# Minibinder variants against an Asgard SCP2 domain-containing protein

The target was an SCP2 domain-containing protein from the Asgard group.

Target sequence: MTHDLLELMRERLAIGLEREATIDAIEGWERTAQLTLKEGPVYHFIVKDNTITLHEGPLDDADMRIQSDEETIRKLFLEEMSATAALFKRKLKVKGSTSDLMKLRHIF

Starting binder: QDFLNIKELSEEEIERTIKKHENALFLFLFALLFGIPGESLRQYADIFGKFVEVFVEIMESGLSDEEKAKAALNVLARN

Structure prediction before any mutation:
Amino acid sequence: MTHDLLELMRERLAIGLEREATIDAIEGWERTAQLTLKEGPVYHFIVKDNTITLHEGPLDDADMRIQSDEETIRKLFLEEMSATAALFKRKLKVKGSTSDLMKLRHIF
Amino acid sequence: QDFLNIKELSEEEIERTIKKHENALFLFLFALLFGIPGESLRQYADIFGKFVEVFVEIMESGLSDEEKAKAALNVLARN
Repeated sequence: MTHDLLELMRERLAIGLEREATIDAIEGWERTAQLTLKEGPVYHFIVKDNTITLHEGPLDDADMRIQSDEETIRKLFLEEMSATAALFKRKLKVKGSTSDLMKLRHIF
Repeated sequence: QDFLNIKELSEEEIERTIKKHENALFLFLFALLFGIPGESLRQYADIFGKFVEVFVEIMESGLSDEEKAKAALNVLARN
């Protein structure tokens, strides 16, 4: 069992990537997203080659920018909270193009 | 303007409404955060259905972003 958010996110991404719906949604999609947590950590996601990889650190030219906190991100990846609920409760803020944002739910 | 009568909903009502109307609410919330003009919501009428015109009105109102999100949820909760 891991308590580290980075390890949790990587584990849950690997599980999600086994889903046909996720693979279909990202097929041919090349995009990047920066995740900035209130607690300080910064990560970035790379969607490329029909997979999603997670990296530590900022990405200045990321296509999408996500702001949240550790508790919310943990709940999203554990599927204890939906992205829509997080947005409604203002626990998740996202910037990017409209089409990119519609695909964001497949990351969480 | 019916959406100005924003009721506080219970957590259970909020969760039920989100599950029932997730795609419509998701798109509305992203449009709100991205600053999309309300008029542009009409190009997504397939997703918004009968709610498209009231969502345009909410987006174009003078309400705060928080009030707009609550108004949209209230509209969806009635259906």

All structures, and the effect of every swap, were computational predictions rather than measurements.

## 1. E22->D

The first mutant shortened E22, in binder helix 2, by one methylene. The starting design could not be placed reliably on the target, so the glutamate had no assignable partners. The swap was predicted to be beneficial, and the mutant became the current lead. D22 formed a hydrogen bond to target T84 and a salt bridge with target R105. The shorter side chain may have held its carboxylate more steadily between them.

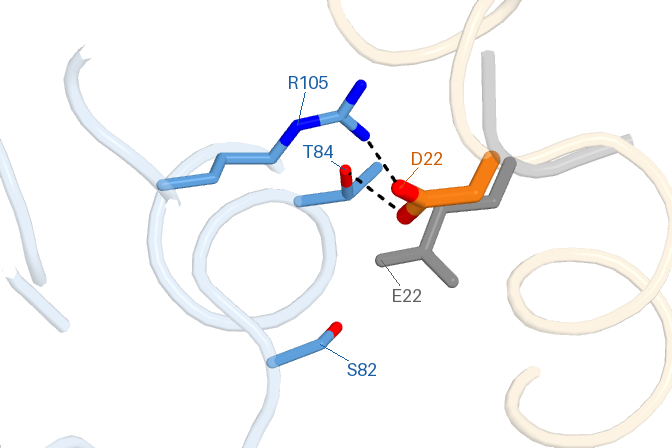
E22->D with target S82, T84 and R105; the old side chain is gray, the new one orange and the target's residues blue. Only one of the repeated predictions is pictured each time, with dashes for its possible hydrogen bonds; the text follows the consensus of the predictions, so the two can differ.

## 2. L33->Q

L33 in binder helix 2, which only grazed target L87, was changed to glutamine. This mutant came out far ahead in the prediction and became the current lead, carrying E22->D/L33->Q. Q33 lay against target K93 and hydrogen-bonded to the backbone of target V94. Elsewhere, binder N23 gained contact with target M102, while binder F34 lost target V94. The amide probably satisfied an exposed strand backbone, which a leucine side chain cannot do.

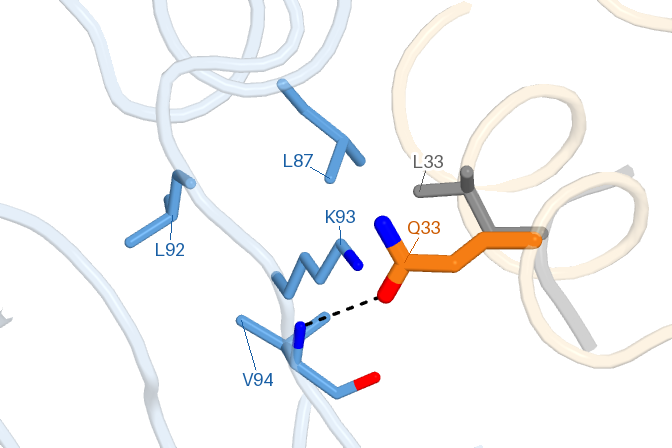
L33->Q with target L87, L92, K93 and V94.

## 3. Y44->T

Y44 in binder helix 3 rested against target T98 and hydrogen-bonded to it. With threonine there, the mutant scored below the current lead. T44 made no lasting contact with the target, although binder F34 regained target V94. Threonine kept a hydroxyl but was probably too short to reach across the gap.

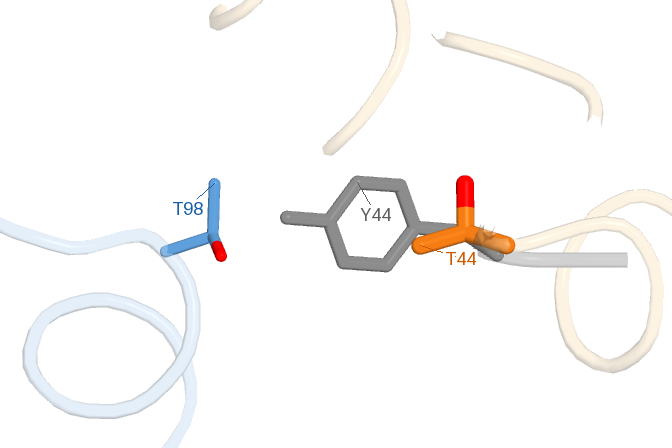
Y44->T with target T98.

## 4. A69->F

A69 in binder helix 5, which sat against target F88, was enlarged to phenylalanine. The swap was predicted to be strongly deleterious. F69 still touched target F88, but binder L25 lost its contact with target T84. A likely explanation is that alanine left room for the target's ring, whereas a second ring crowded the site and disturbed nearby packing.

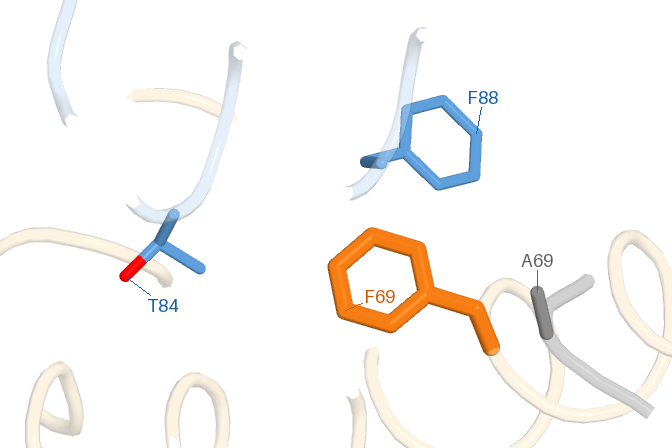
A69->F with target T84 and F88.

## 5. L25->Y

Tyrosine replaced L25, a residue of binder helix 2 that leaned on target T84. The mutant was inferior to the current lead by the score. Y25 kept that contact and also reached target F88, so the contacts alone did not explain the result. The larger, more polar ring may have fitted this space less comfortably than leucine.

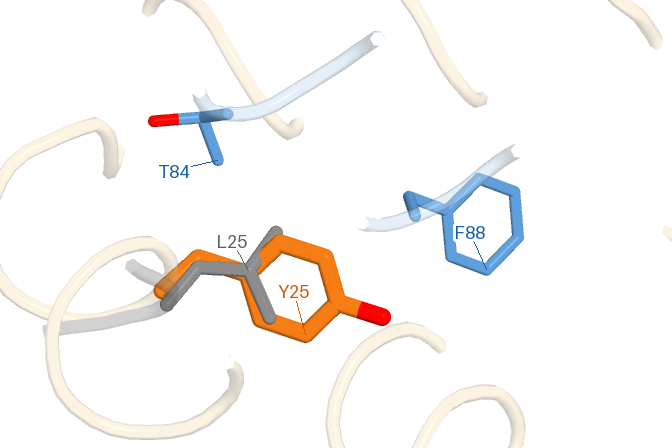
L25->Y with target T84 and F88.

## 6. Q33->K

Binder Q33, which touched target K93 and bonded to the backbone of target V94, was swapped for lysine. The mutant came out far behind in the prediction. K33 merely brushed target V94, without the hydrogen bond. Binder N23 and Y44 also lost their packing against target M102 and T98, respectively. A new salt bridge from binder E15 to target K89 and a contact between binder F34 and target L101 did not compensate. Repulsion from target K93 may have added to the cost of the missing bond.

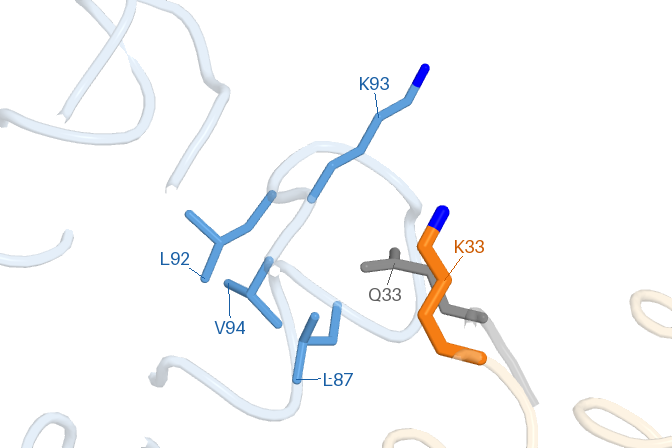
Q33->K with target L87, L92, K93 and V94.

## 7. L27->N

L27 in binder helix 2 lay against target T98 and was changed to asparagine. The swap was predicted to be damaging. N27 had no consistent partner on the target. Binder N23 and F26 both lost contact with target M102, and N23 also lost its hydrogen bond to target R105, while binder F34 picked up target V94. These scattered changes suggested that leucine had helped to seat this stretch of the helix.

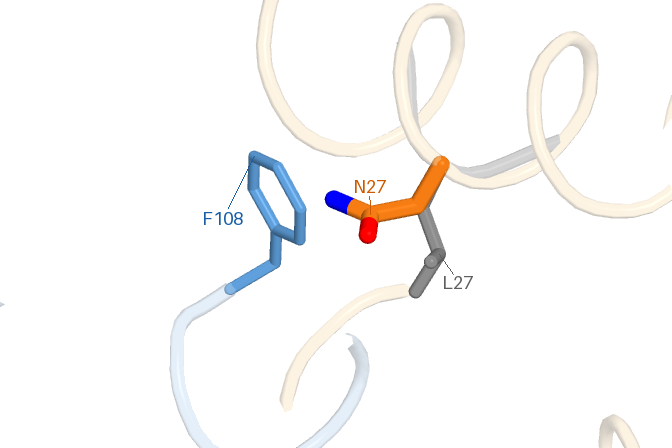
L27->N, with the old binder overlaid on the new pose and target F108 drawn.

## 8. Q33->E

Glutamate replaced binder Q33, putting a carboxylate where an amide had met target K93 and the V94 backbone. The mutant scored below the current lead. E33 stayed against target K93 but made no backbone bond. Binder L27 gained target M102 and binder F34 gained target G96 and L101, while binder N23 and F30 lost target M102 and T98, respectively. Glutamate has nearly the shape of glutamine but cannot donate a hydrogen bond when charged, which pointed to the amide NH2 as the useful group.

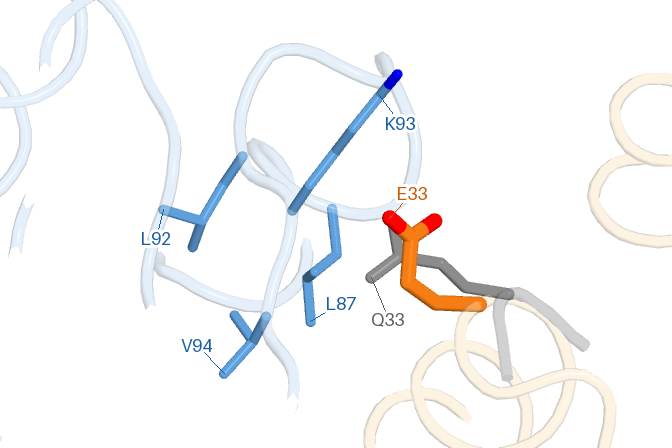
Q33->E with target L87, L92, K93 and V94.

## 9. E11->Y

E11 in binder helix 1 formed a salt bridge with target K89. Its replacement by tyrosine was predicted to be highly damaging. Y11 found no stable target contact, and binder I14 came away from target F88. The charge pair probably held helix 1 in position, so removing it may have loosened the neighboring hydrophobic contact as well.

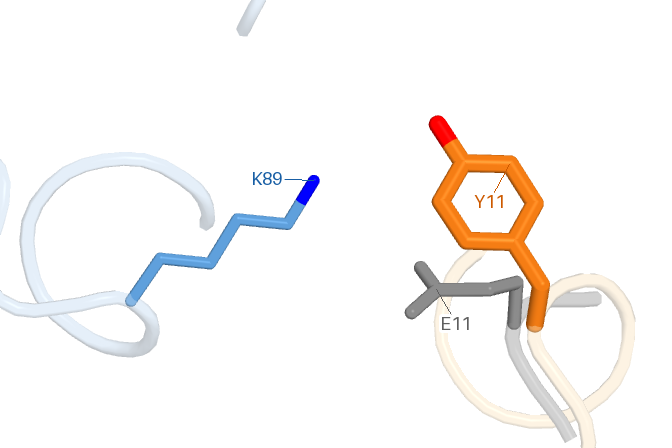
E11->Y with target K89.

## 10. Q33->Y

This mutant put tyrosine in place of binder Q33, the partner of target K93 and the V94 backbone. It came out behind the current lead in the prediction. Y33 lay against target R90 instead, keeping neither of glutamine's interactions. Tyrosine can donate a hydrogen bond, but its long, rigid ring apparently could not present the hydroxyl to the strand.

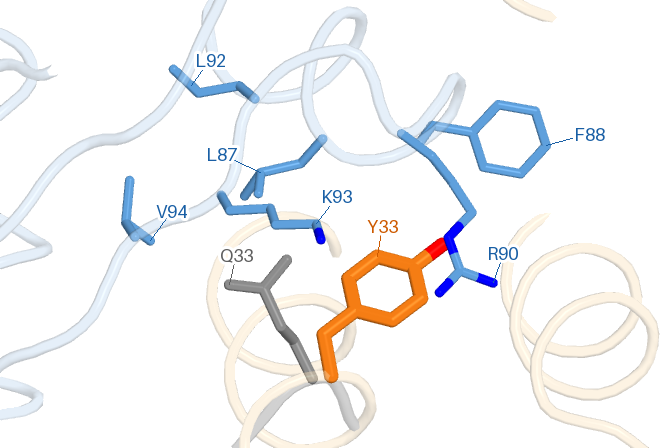
Q33->Y with target L87, F88, R90, L92, K93 and V94.

## 11. I18->L

I18 in binder helix 1, nestled against target T84 and A85, was changed to its isomer leucine. The mutant was far inferior by the score. L18 touched the same residues, but binder I14 lost target F88 and binder N23 lost target M102. The local contacts did not account for so large an effect. Moving the side-chain branch may have shifted how the helix sat.

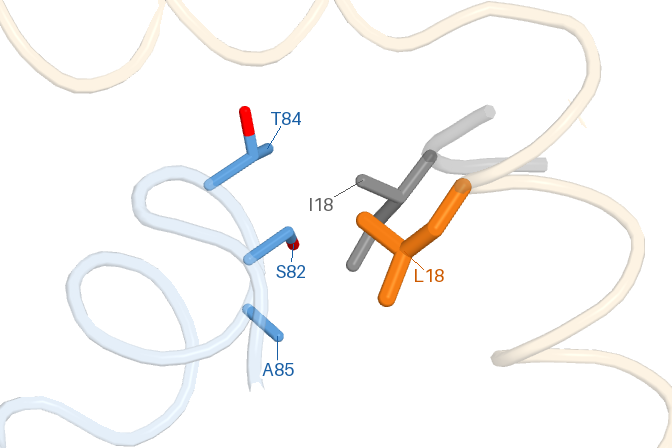
I18->L with target S82, T84 and A85.

## 12. F34->N

F34 in binder helix 2 rested on target K95 and was swapped for asparagine. The mutant scored far above the current lead and took its place, now carrying E22->D/L33->Q/F34->N. N34 hydrogen-bonded to the backbone of target V94, and in this design binder Q33 bonded to the backbones of both target L92 and V94. The exposed strand seemed better served by adjacent amides than by a ring lying on a lysine.

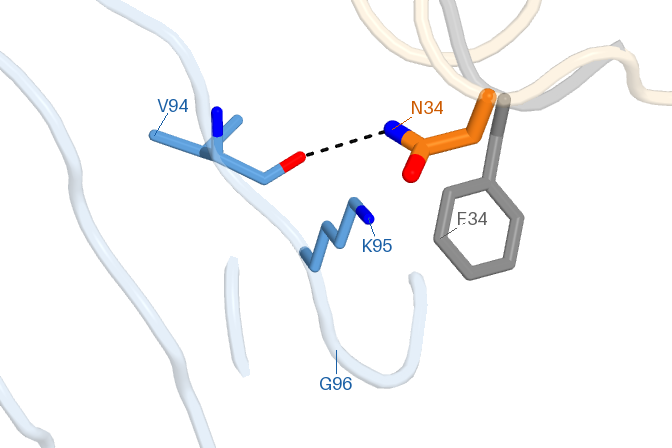
F34->N with target V94, K95 and G96.

## 13. K70->M

Methionine replaced K70 in binder helix 5, which had made only glancing contact with target F88. The swap was predicted to be neutral and was not carried forward. M70 settled against target F88, and binder F26 gained target L101. The extra packing may have added little because other binder side chains already surrounded the target's ring.

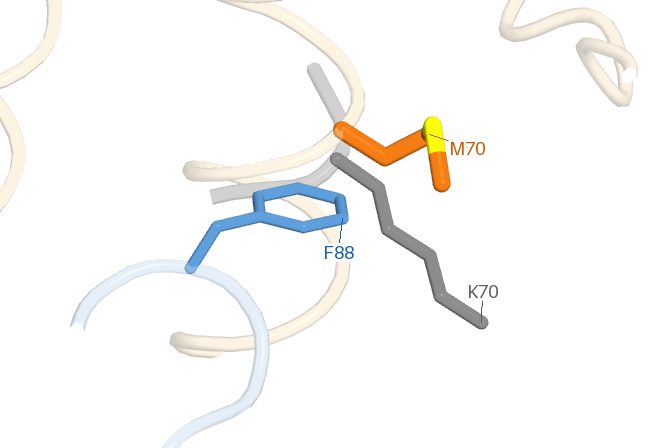
K70->M with target F88.

## 14. Q33->M

Binder Q33, now bonded to the target backbone at L92 and V94 and still touching target K93, was changed to methionine. The swap was predicted to be deleterious. M33 contacted target L87, K93 and V94 but formed neither hydrogen bond. Binder E15 gained a salt bridge with target K89, and binder F30 reached target G96 and S97. Broader contact apparently could not replace polar pairing with the backbone.

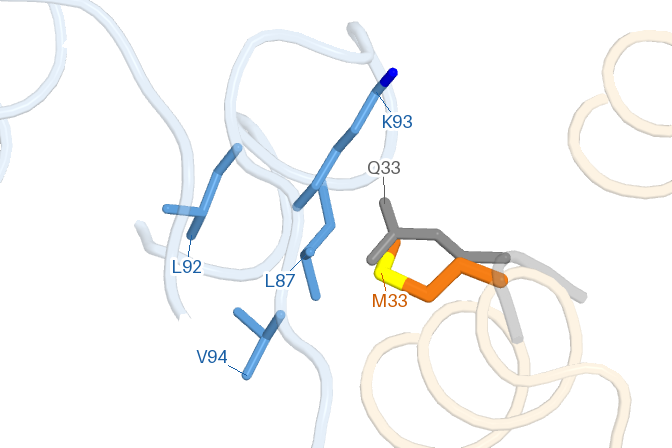
Q33->M with target L87, L92, K93 and V94.

## 15. D22->Y

Binder D22, with its hydrogen bond to target T84 and salt bridge to target R105, was swapped for tyrosine. The mutant came out behind in the prediction. Y22 lay on target S82 and T84 and bonded to both the side chain and backbone of T84. However, the salt bridge disappeared, as did the bond from binder N23 to target R105. Engaging that arginine probably mattered more than the added contacts.

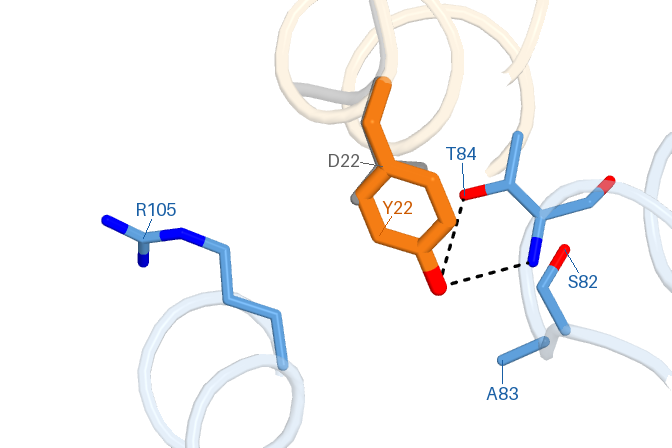
D22->Y with target S82, A83, T84 and R105.

## 16. Y44->K

Lysine replaced binder Y44, which both touched and hydrogen-bonded to target T98. The swap was predicted to be tolerated, with no clear gain, so the current lead stood. K44 kept the packing without the bond, while binder F26 gained target L101 and binder L27 gained target T98. Taken with Y44->T, this suggested that reaching the target mattered more here than having a hydroxyl.

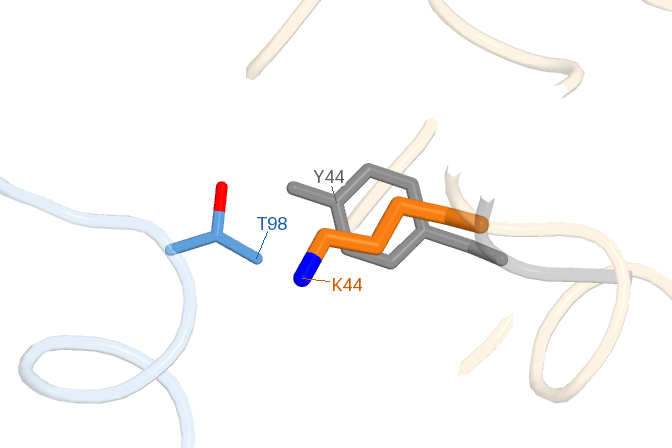
Y44->K with target T98.

## 17. F30->W

F30 in binder helix 2 sat among target V94, T98 and L101 and was enlarged to tryptophan. The mutant scored about level with the current lead and was not kept. W30 only skimmed target V94, G96, T98 and L101, while binder F26 gained contact with target L101. That neighboring contact may have offset the looser fit of the larger ring.

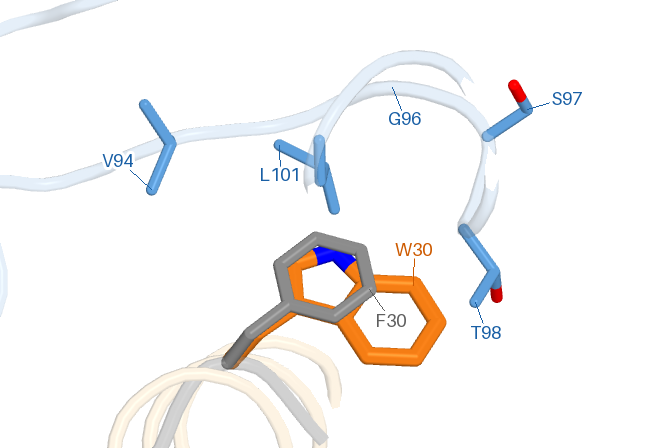
F30->W with target V94, G96, S97, T98 and L101.

## 18. F26->E

F26 in binder helix 2, in contact with target T84, L87, M102 and R105, was changed to glutamate. The mutant was inferior to the current lead by the score. E26 still touched target T84 and R105 and formed a salt bridge with the arginine, but lost target L87 and M102. Binder F30 gained target L87, and binder N34 bonded to the backbone of target G96. The new charge pair probably did not repay the loss of a ring over hydrophobic surface.

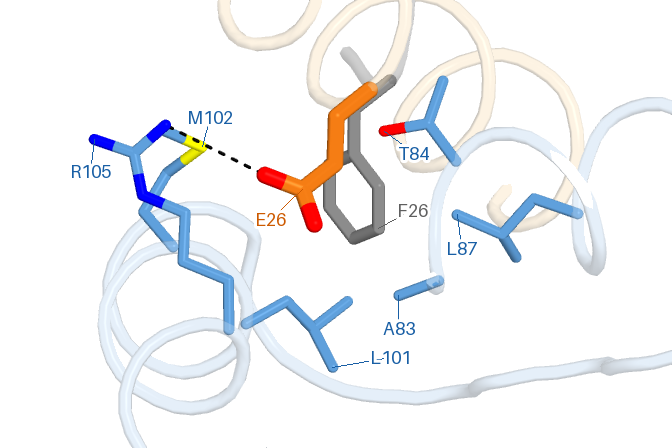
F26->E with target A83, T84, L87, L101, M102 and R105.

## The best design and what the target wants

The best design was mutant 12, E22->D/L33->Q/F34->N. It scored far above the start, and its interface was predicted with confidence.

Final binder: QDFLNIKELSEEEIERTIKKHDNALFLFLFALQNGIPGESLRQYADIFGKFVEVFVEIMESGLSDEEKAKAALNVLARN

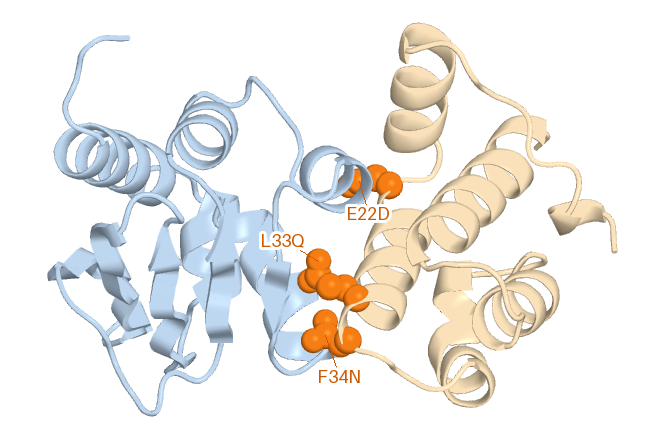
The whole final complex, with the target pale blue, the binder pale orange and the side chains that differ from the start as orange spheres.

The predictions favored amides at binder positions 33 and 34, facing the target backbone around L92 and V94. Each brought a large gain, and glutamine at 33 outscored leucine, lysine, glutamate, tyrosine and methionine. They also favored acidic residues opposite the target's basic ones: binder D22 at target R105, supported by binder N23, and binder E11 at target K89.

The rest of the modelled interface called mainly for well-fitted nonpolar side chains. Binder I14, L29, A69 and L73 surrounded target F88, binder I18 and L25 covered target T84, and the rings of binder F26 and F30 spanned target L87, V94, L101 and M102. Binder position 44 appeared to need enough length to reach target T98, with either tyrosine or lysine serving. Tryptophan at 30 and methionine at 70 were tolerated without benefit.

The predictions disfavored large rings at binder positions 25 and 69, leucine in place of isoleucine at 18, the polar replacements tried at 26 and 27, and giving up the salt bridge at 11 or 22. Added contacts alone were a poor guide: the favored binder matched amides to exposed backbone, acids to basic side chains and snug hydrophobic residues to nonpolar surface.